# Variants of a minibinder against SpaK

The target was the surface presentation of antigens protein SpaK from Shigella sonnei.

Target sequence: MSNINLVQLVRDSLFTIGCPPSIITDLDSHSAITISLDSMPAINIALVNEQVMLWANFDAPSDVKLQSSAYNILNLMLMNFSYSINELVELHRSDEYLQLRVVIKDDYVHDGIVFAEILHEFYQRMEILNEVL

Starting binder: NPERLGFYFGLFGDKFIEIEQLIETIDPNDGEPIYTYISIRFIYDDDGRVVEVIKEEIVTRKSDLTDEELEAIQIELDRPR

Co-folded model of the target and the binder:
């Protein structure tokens, strides 16, 4: 398995979207990195079992809202996500959250430009879920 | 810009992107957990240029936390794991 420097991957990715990388220091590659956004849940990034995982936690909807949105949620979750090891974005439910989650193929975790595209596509899935919840 | 699909989430107007991390380490002198919170916030103008960077670091010992604060930190450290 390739050695992944999570901090460097994130720095390189954020550089492509105009965030100066020199200030992104003192972070730990063995802890989760959170990208907080103005109008959306945060994107969380971590190494899990030596693989890069992304996830976002949405407040769990009421049962009524979940029922009314079920068809739209199903359509979202059936969309292909080619960067993921299982070709999909996963949906996980707990008492507190409805979570989008993806494990990224090793092929795509070594290039900050590619990873920035992955972050953007994951964000687009978050936008769709946010609109239907 | 199709080859830079991440450039515009969170970037219009007074929008920001914030990079955060919560790190647990162990004080070697007494074995007490130490929690370091790091936050780096990038503030963008309307042209997508970074106009301000705010960096914050807060170091907290477990013994200085209430039970409620400690629980919140543990939840944050455990997700999604």

Every structure and outcome here reflects how a predictive model saw the interface, and none was measured in a laboratory.

## Pro2 to Ser, Gly6 to Lys, Glu18 to Ala, Leu22 to Pro

In the starting binder, the first reference, Pro2 and Gly6 lay in a loop without lasting target contacts. In its first strand, Glu18 paired backbones with target Ser36, and Leu22 grazed target Ser31. The mutant came out far behind in the prediction. It could not be placed reliably, perhaps because proline, lacking an amide hydrogen, disrupted the strand.

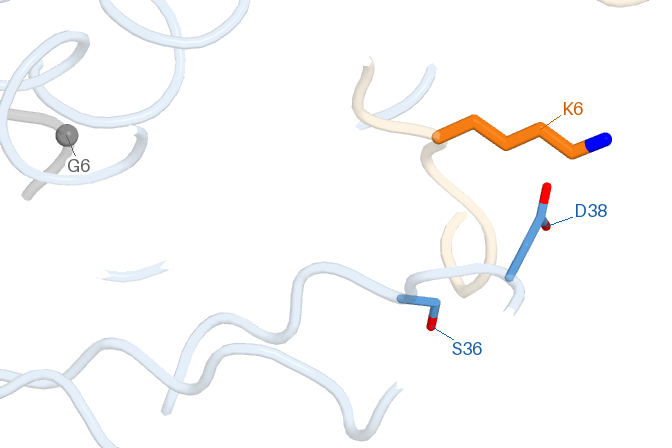
Gly6 to Lys near target Ser36 and Asp38, with the old binder overlaid on the new pose (old residue gray, new orange, target blue). Only one of the repeated predictions is pictured each time, with dashes for its possible hydrogen bonds; the discussion ignores those that don't recur across predictions.

## Leu5 to Thr, Ile19 to Thr, Ile40 to Tyr

Binder Leu5 had no regular partner, Ile19 rested on target Leu14 and Ile35, and second-strand Ile40 covered target Ile23 and Ile24. The predicted effect was strongly negative. Thr5 and Tyr40 gained hydrogen bonds, but Thr19 lost target Ile35, suggesting that a small polar residue suited this hydrophobic patch poorly.

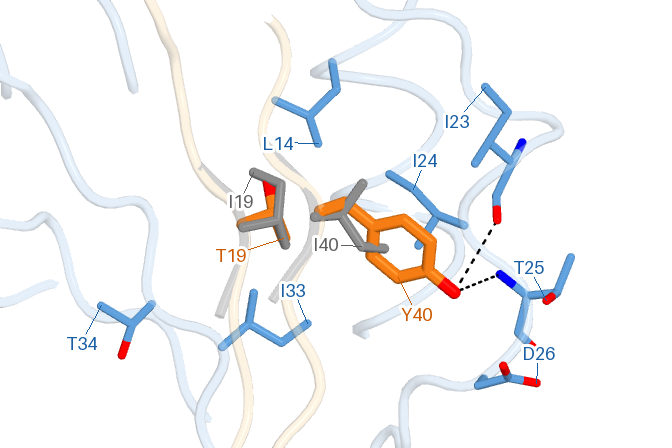
Ile40 to Tyr and Ile19 to Thr near target Leu14, Ile23 and Ile24.

## Arg79 to Lys

Near the binder's C-terminus, Arg79 brushed target Trp55 and Asn57. Predicted binding was essentially unchanged. Lysine preserved the charge and the marginal contact with target Trp55.

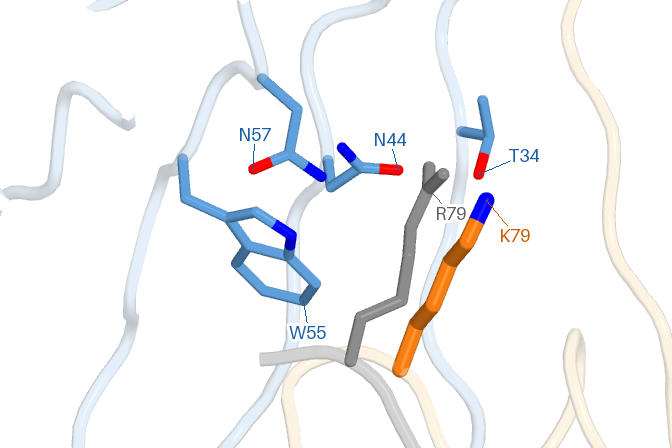
Arg79 to Lys beside target Trp55 and Asn57.

## Gly6 to Pro, Gln21 to Val, Leu22 to Asn, Lys55 to Trp

Binder Gln21 hydrogen-bonded to the target backbone at Asp28, Ser31 and Ala32, and third-strand Lys55 formed a salt bridge with target Asp26. Binder Gly6 and Leu22 made little or no contact. The combination was computed to be highly unfavorable. No dependable pose emerged, though valine's inability to replace the glutamine's hydrogen bonds offered one explanation.

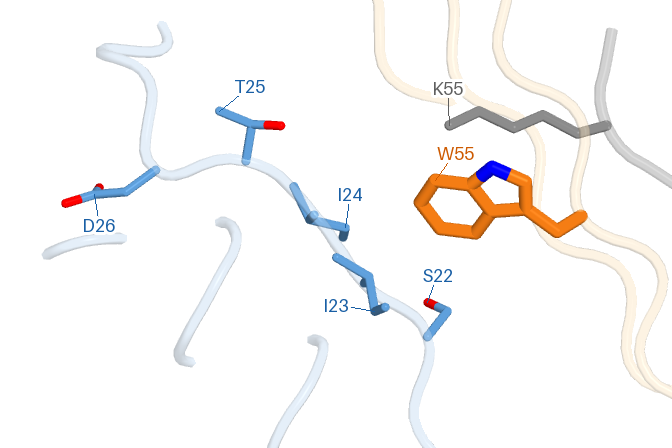
Lys55 to Trp beside target Ser22 through Asp26.

## Gly6 to His, Glu18 to Ser, Glu20 to Tyr, Lys55 to Ser

Binder Glu18 and Glu20 paired with target Ser36 and Thr34, Lys55 engaged target Ile23, Thr25 and Asp26, and Gly6 was free. The mutant drew level in the prediction. The pose shifted and Ser55 disengaged, but both backbone pairings survived, as might be expected of bonds that use no side-chain atoms.

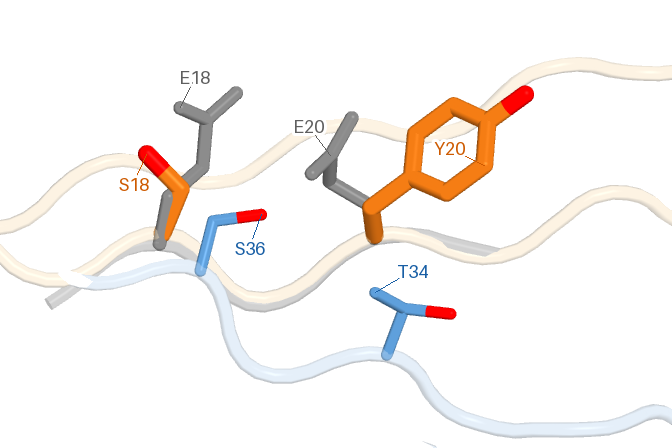
Glu20 to Tyr and Glu18 to Ser opposite target Thr34 and Ser36.

## Gly6 to Met, Lys15 to Tyr, Ile40 to Val

Binder Gly6 had no partner, Lys15 skimmed target Asp38, and Ile40 lay against target Ile23 and Ile24. The predicted effect was neutral. Val40 retained target Ile23, so a smaller hydrophobic residue apparently sufficed.

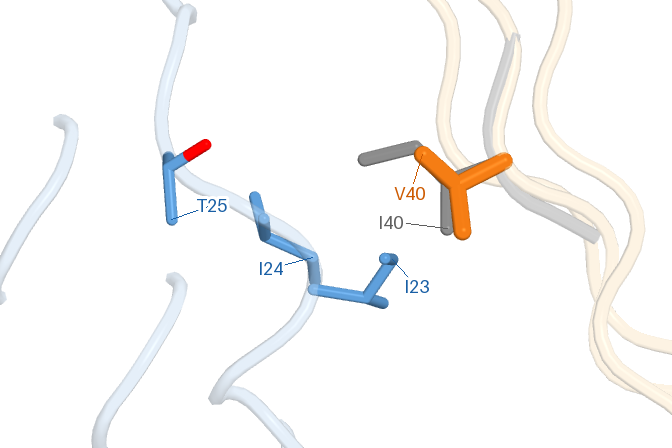
Ile40 to Val near target Ile23, Ile24 and Thr25.

## Phe9 to Leu

The binder's loop residue Phe9 leaned on target Leu37 and Tyr123. Replacing it made little computed difference. Leu9 left the surface, but binder Leu11 and Phe12 found target His120 and Ile17, suggesting that the loop compensated by rearranging.

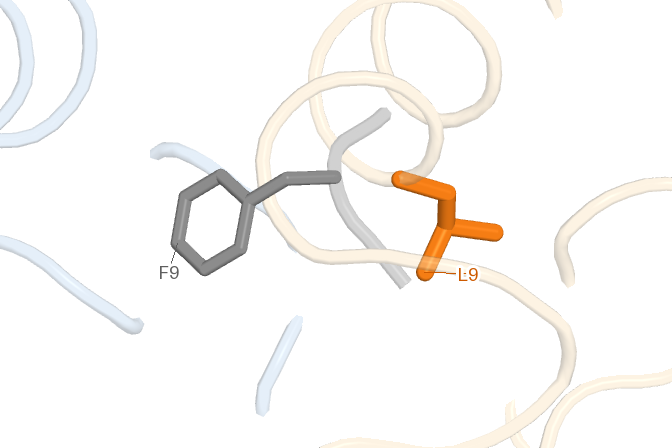
Phe9 to Leu, with the old binder overlaid on the new pose and no target residue close enough to draw.

## Phe9 to Ser, Phe16 to His, Ile19 to Met

Binder Phe9 contacted target Leu37 and Tyr123, Phe16 met target Asp38, and Ile19 sat on target Leu14 and Ile35. These mutations were predicted to impair binding. In a shifted pose, Ser9 disengaged and His16 hydrogen-bonded to target Asp38. Met19 traded target Ile35 for Ile24, Leu27 and Ile33, and its longer, flexible chain may have fitted less well.

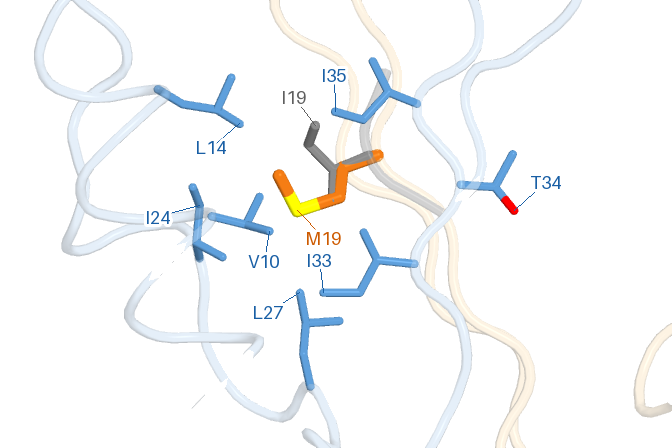
Ile19 to Met among target Leu14, Ile24, Leu27, Ile33 and Ile35.

## Ile75 to Lys

Ile75, on the binder's helix, made no persistent target contact. The mutant came out ahead in the prediction and became the reference. Lys75 formed a salt bridge with target Glu96, while binder Arg79 gained target Ala46 and Leu47, and Pro80 gained target Met53. The charge pair probably helped seat the binder's tail.

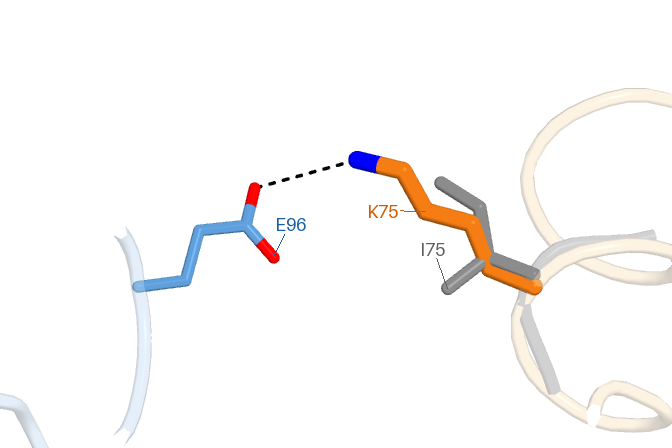
Ile75 to Lys beside target Glu96.

## Arg4 to His, Tyr8 to Val, Ile19 to Thr, Glu20 to His

Binder Tyr8 and, faintly, Arg4 touched target Ile17. Ile19 covered target Leu14 and Ile35, and Glu20 bonded to target Thr34 and Ser36. The set was predicted to impair binding severely. His20 kept those bonds and Val8 its packing, but Thr19 scarcely reached its neighbors, again implicating lost hydrophobic contact.

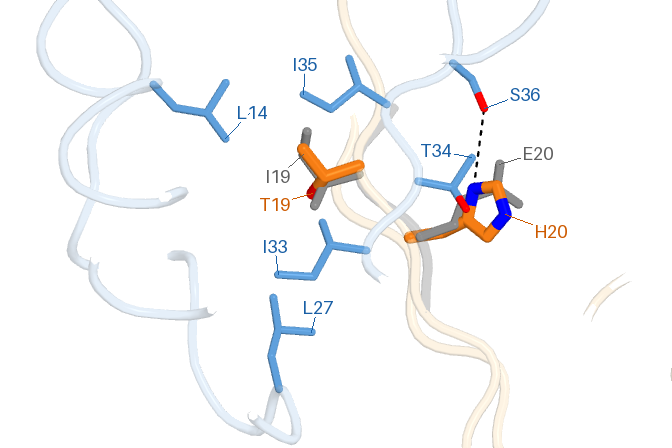
Glu20 to His and Ile19 to Thr near target Leu14 and Ile33 through Ser36.

## Phe12 to Trp, Ile17 to His, Ile19 to Met, Pro80 to Thr

Binder Phe12 grazed target Ser39, binder Ile17 met target Leu37, and Ile19 contacted target Leu14 and Ile35. Pro80 nestled against target Met53, Trp55 and Arg101. The predicted effect was negative. Trp12 and His17 gained contacts in an altered pose, but Met19 lost target Ile35 and Thr80 made only glancing contact, losses that may have outweighed the gains.

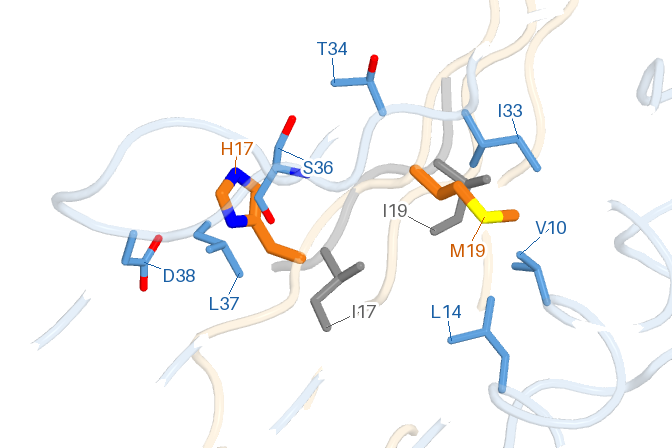
Ile19 to Met and Ile17 to His near target Leu14, Ile33 and Ser36 through Asp38.

## Phe7 to Leu, Gly10 to Lys, Glu18 to Ala

Binder Phe7 brushed target Ile17, Gly10 was unengaged, and Glu18 paired with target Ser36. This combination was computed to be favorable and was carried forward. The pose moved, bringing Leu7 onto target Pro20 and binder Phe9 onto target Gly18 through Pro20, while Ala18 kept the pairing. Better loop packing may have helped, but no single mutation could be credited.

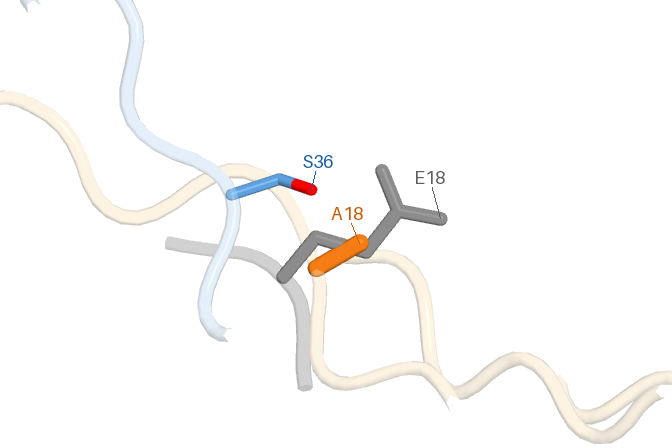
Glu18 to Ala opposite target Ser36.

## Asp14 to Val, Ala18 to Ile, Ile40 to Thr, Pro80 to Thr

The binder's loop residue Asp14 hydrogen-bonded to the target backbone from Asp38 to Met40 and to target Ser39 and Tyr123. Ala18 paired with target Ser36, Ile40 covered target Ile23 and Ile24, and Pro80 met target Met53, Trp55 and Arg101. The mutant fell far behind in the prediction. The pose shifted, Val14 lost the polar network, and both threonines packed less, any of which could have contributed.

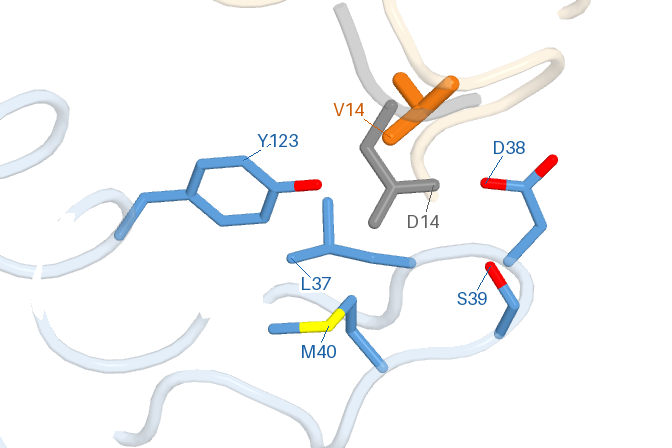
Asp14 to Val near target Leu37 through Met40 and Tyr123.

## Lys10 to Asn, Phe12 to Ser, Pro80 to Val

Binder Lys10 skimmed target Ile17, Phe12 lay on the target helix at Leu119, His120 and Tyr123, and Pro80 occupied the patch around target Trp55. Predicted binding hardly moved. Val80 touched only lightly, but Ser12 hydrogen-bonded to target His120 and binder Leu11 moved onto that helix, possibly compensating.

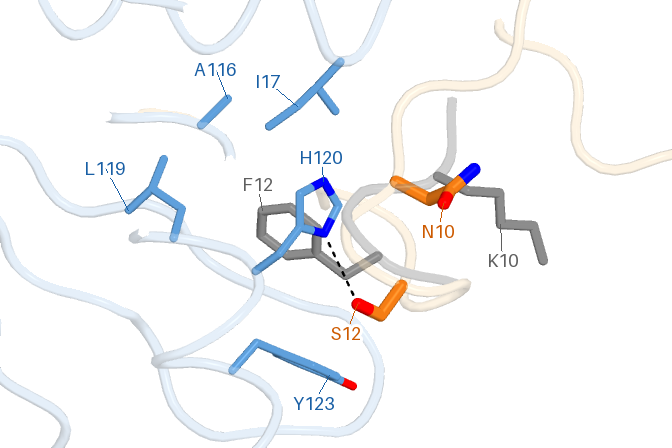
Phe12 to Ser and Lys10 to Asn near target Ile17, His120 and Tyr123.

## Ile38 to Tyr

Ile38, in the binder's second strand, contacted target Leu27. The mutation was computed to be neutral. Tyrosine kept that contact, reached target Asp26 and bonded to the backbone of target Thr25, additions that brought no evident benefit.

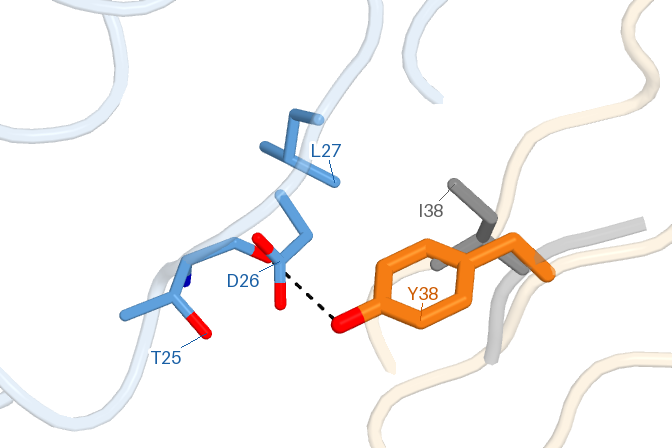
Ile38 to Tyr beside target Thr25, Asp26 and Leu27.

## Phe12 to Gly, Phe16 to Ile, Ile17 to Val, Arg79 to Lys

Binder Phe12 rested on the helix around target His120, Phe16 on target Leu14 and Ile35, and binder Ile17 along target Ser36 through Asp38. Arg79 engaged target His30 and Ala46 through Val48. The predicted effect was slightly positive, making this the reference. Ile16 kept target Ile35, Val17 preserved its contacts, and Lys79 added target Trp55. Binder Leu11 replaced Phe12 on the helix and Ile19 regained target Ile35, so the small gain may have been shared.

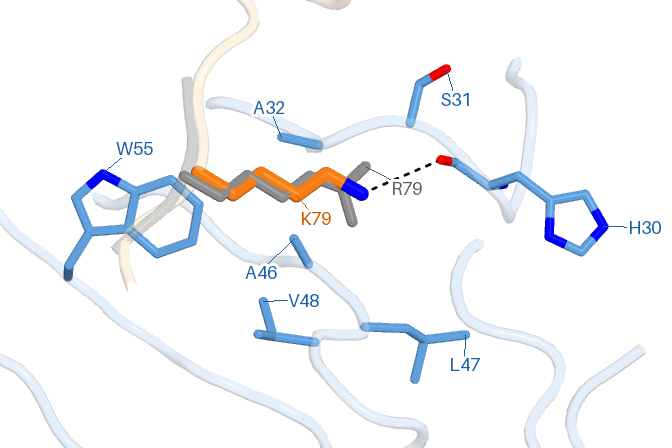
Arg79 to Lys near target His30, Ala46, Val48 and Trp55.

## Leu5 to Phe, Ile16 to Asn, Lys75 to Asn

Binder Leu5 grazed target Ile23, Ile16 pressed against target Ile35, and Lys75 paired with target Glu96. The mutations were computed to be strongly unfavorable. Asn16 moved to target Asp38 and Asn75 lost the salt bridge. Removing a hydrophobic contact and a charge pair together probably accounted for the decline.

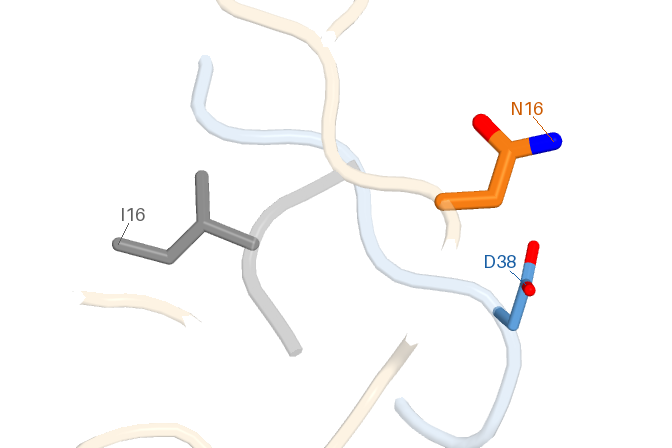
Ile16 to Asn near target Asp38, with the old binder overlaid on the new pose.

## Asp14 to Val, Ile16 to Leu, Pro80 to Thr

Binder Asp14 bonded to the loop around target Ser39, Ile16 touched target Ile35, and Pro80 sat by target Trp55. This mutant came out behind in the prediction. Leu16 kept its partner, so the likelier causes were Val14, which offered packing without hydrogen bonds, and Thr80, which reached only target Ala32.

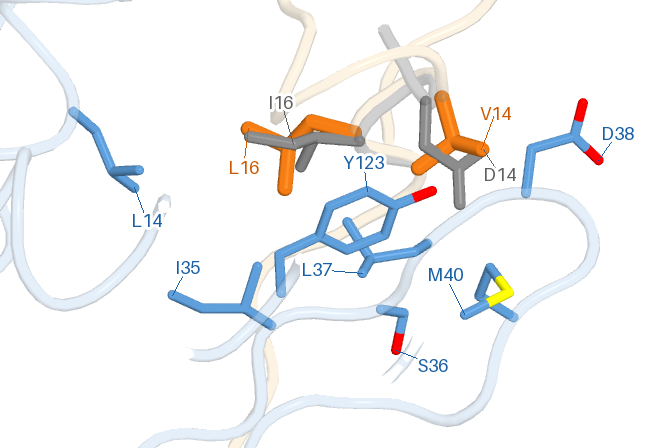
Asp14 to Val and Ile16 to Leu near target Ile35, Leu37, Met40 and Tyr123.

## Pro80 to Met

Binder Pro80 fitted against target Met53, Trp55 and Arg101. Methionine was predicted to impair binding. It contacted target Ala32 and Trp55, while neighboring Lys79 lost target His30 and Ala46. Since valine had been tolerated alongside other mutations despite little contact, the cost may have come from disturbing the tail more than from lost proline packing alone.

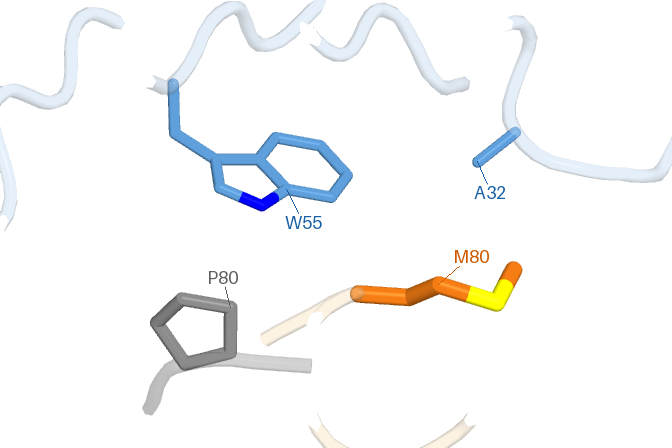
Pro80 to Met near target Ala32 and Trp55, with the old binder overlaid on the new pose.

## The final design and what the predictions favored

The best design combined Phe7 to Leu, Gly10 to Lys, Phe12 to Gly, Phe16 to Ile, Ile17 to Val, Glu18 to Ala, Ile75 to Lys and Arg79 to Lys. It came out far ahead of the start in the prediction, with a confidently modelled interface.

Final binder: NPERLGLYFKLGGDKIVAIEQLIETIDPNDGEPIYTYISIRFIYDDDGRVVEVIKEEIVTRKSDLTDEELEAIQKELDKPR

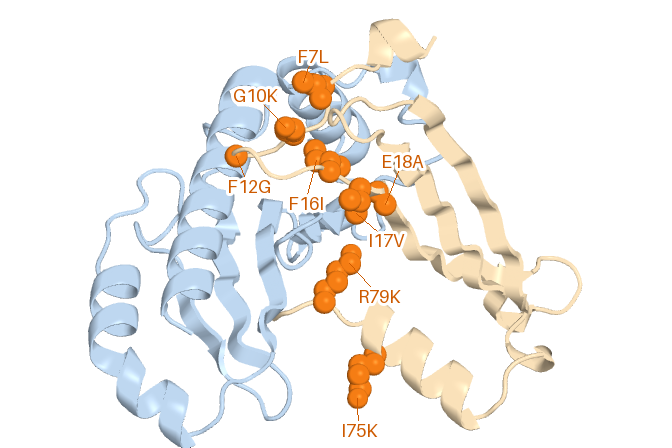
The final complex, with SpaK pale blue, the binder pale orange and side chains that differ from the start as orange spheres.

The predictions favored a binder strand, residues 17 to 21, running along target Thr34 to Ser36. Binder positions 18 and 20 paired through their backbones and accepted varied side chains, while Gln21 supplied side-chain hydrogen bonds. Beside this pairing, branched hydrophobic residues suited binder positions 16 and 19, by target Ile35 and Leu14, and position 40, over target Ile23.

On the flanks, the predictions favored Lys75 opposite target Glu96 and proline over methionine at binder position 80, both supported by single mutations. Asp14 appeared to suit the loop around target Ser39, although its replacement always accompanied Pro80 to Thr. Binder positions 9 and 12 were more forgiving, apparently because neighboring hydrophobic residues could step in.

The changes to avoid, judging from combined mutations, were threonine or methionine at binder position 19, valine at 14, asparagine at 16 or 75, threonine or tyrosine at 40, threonine at 80, and proline within the pairing strand.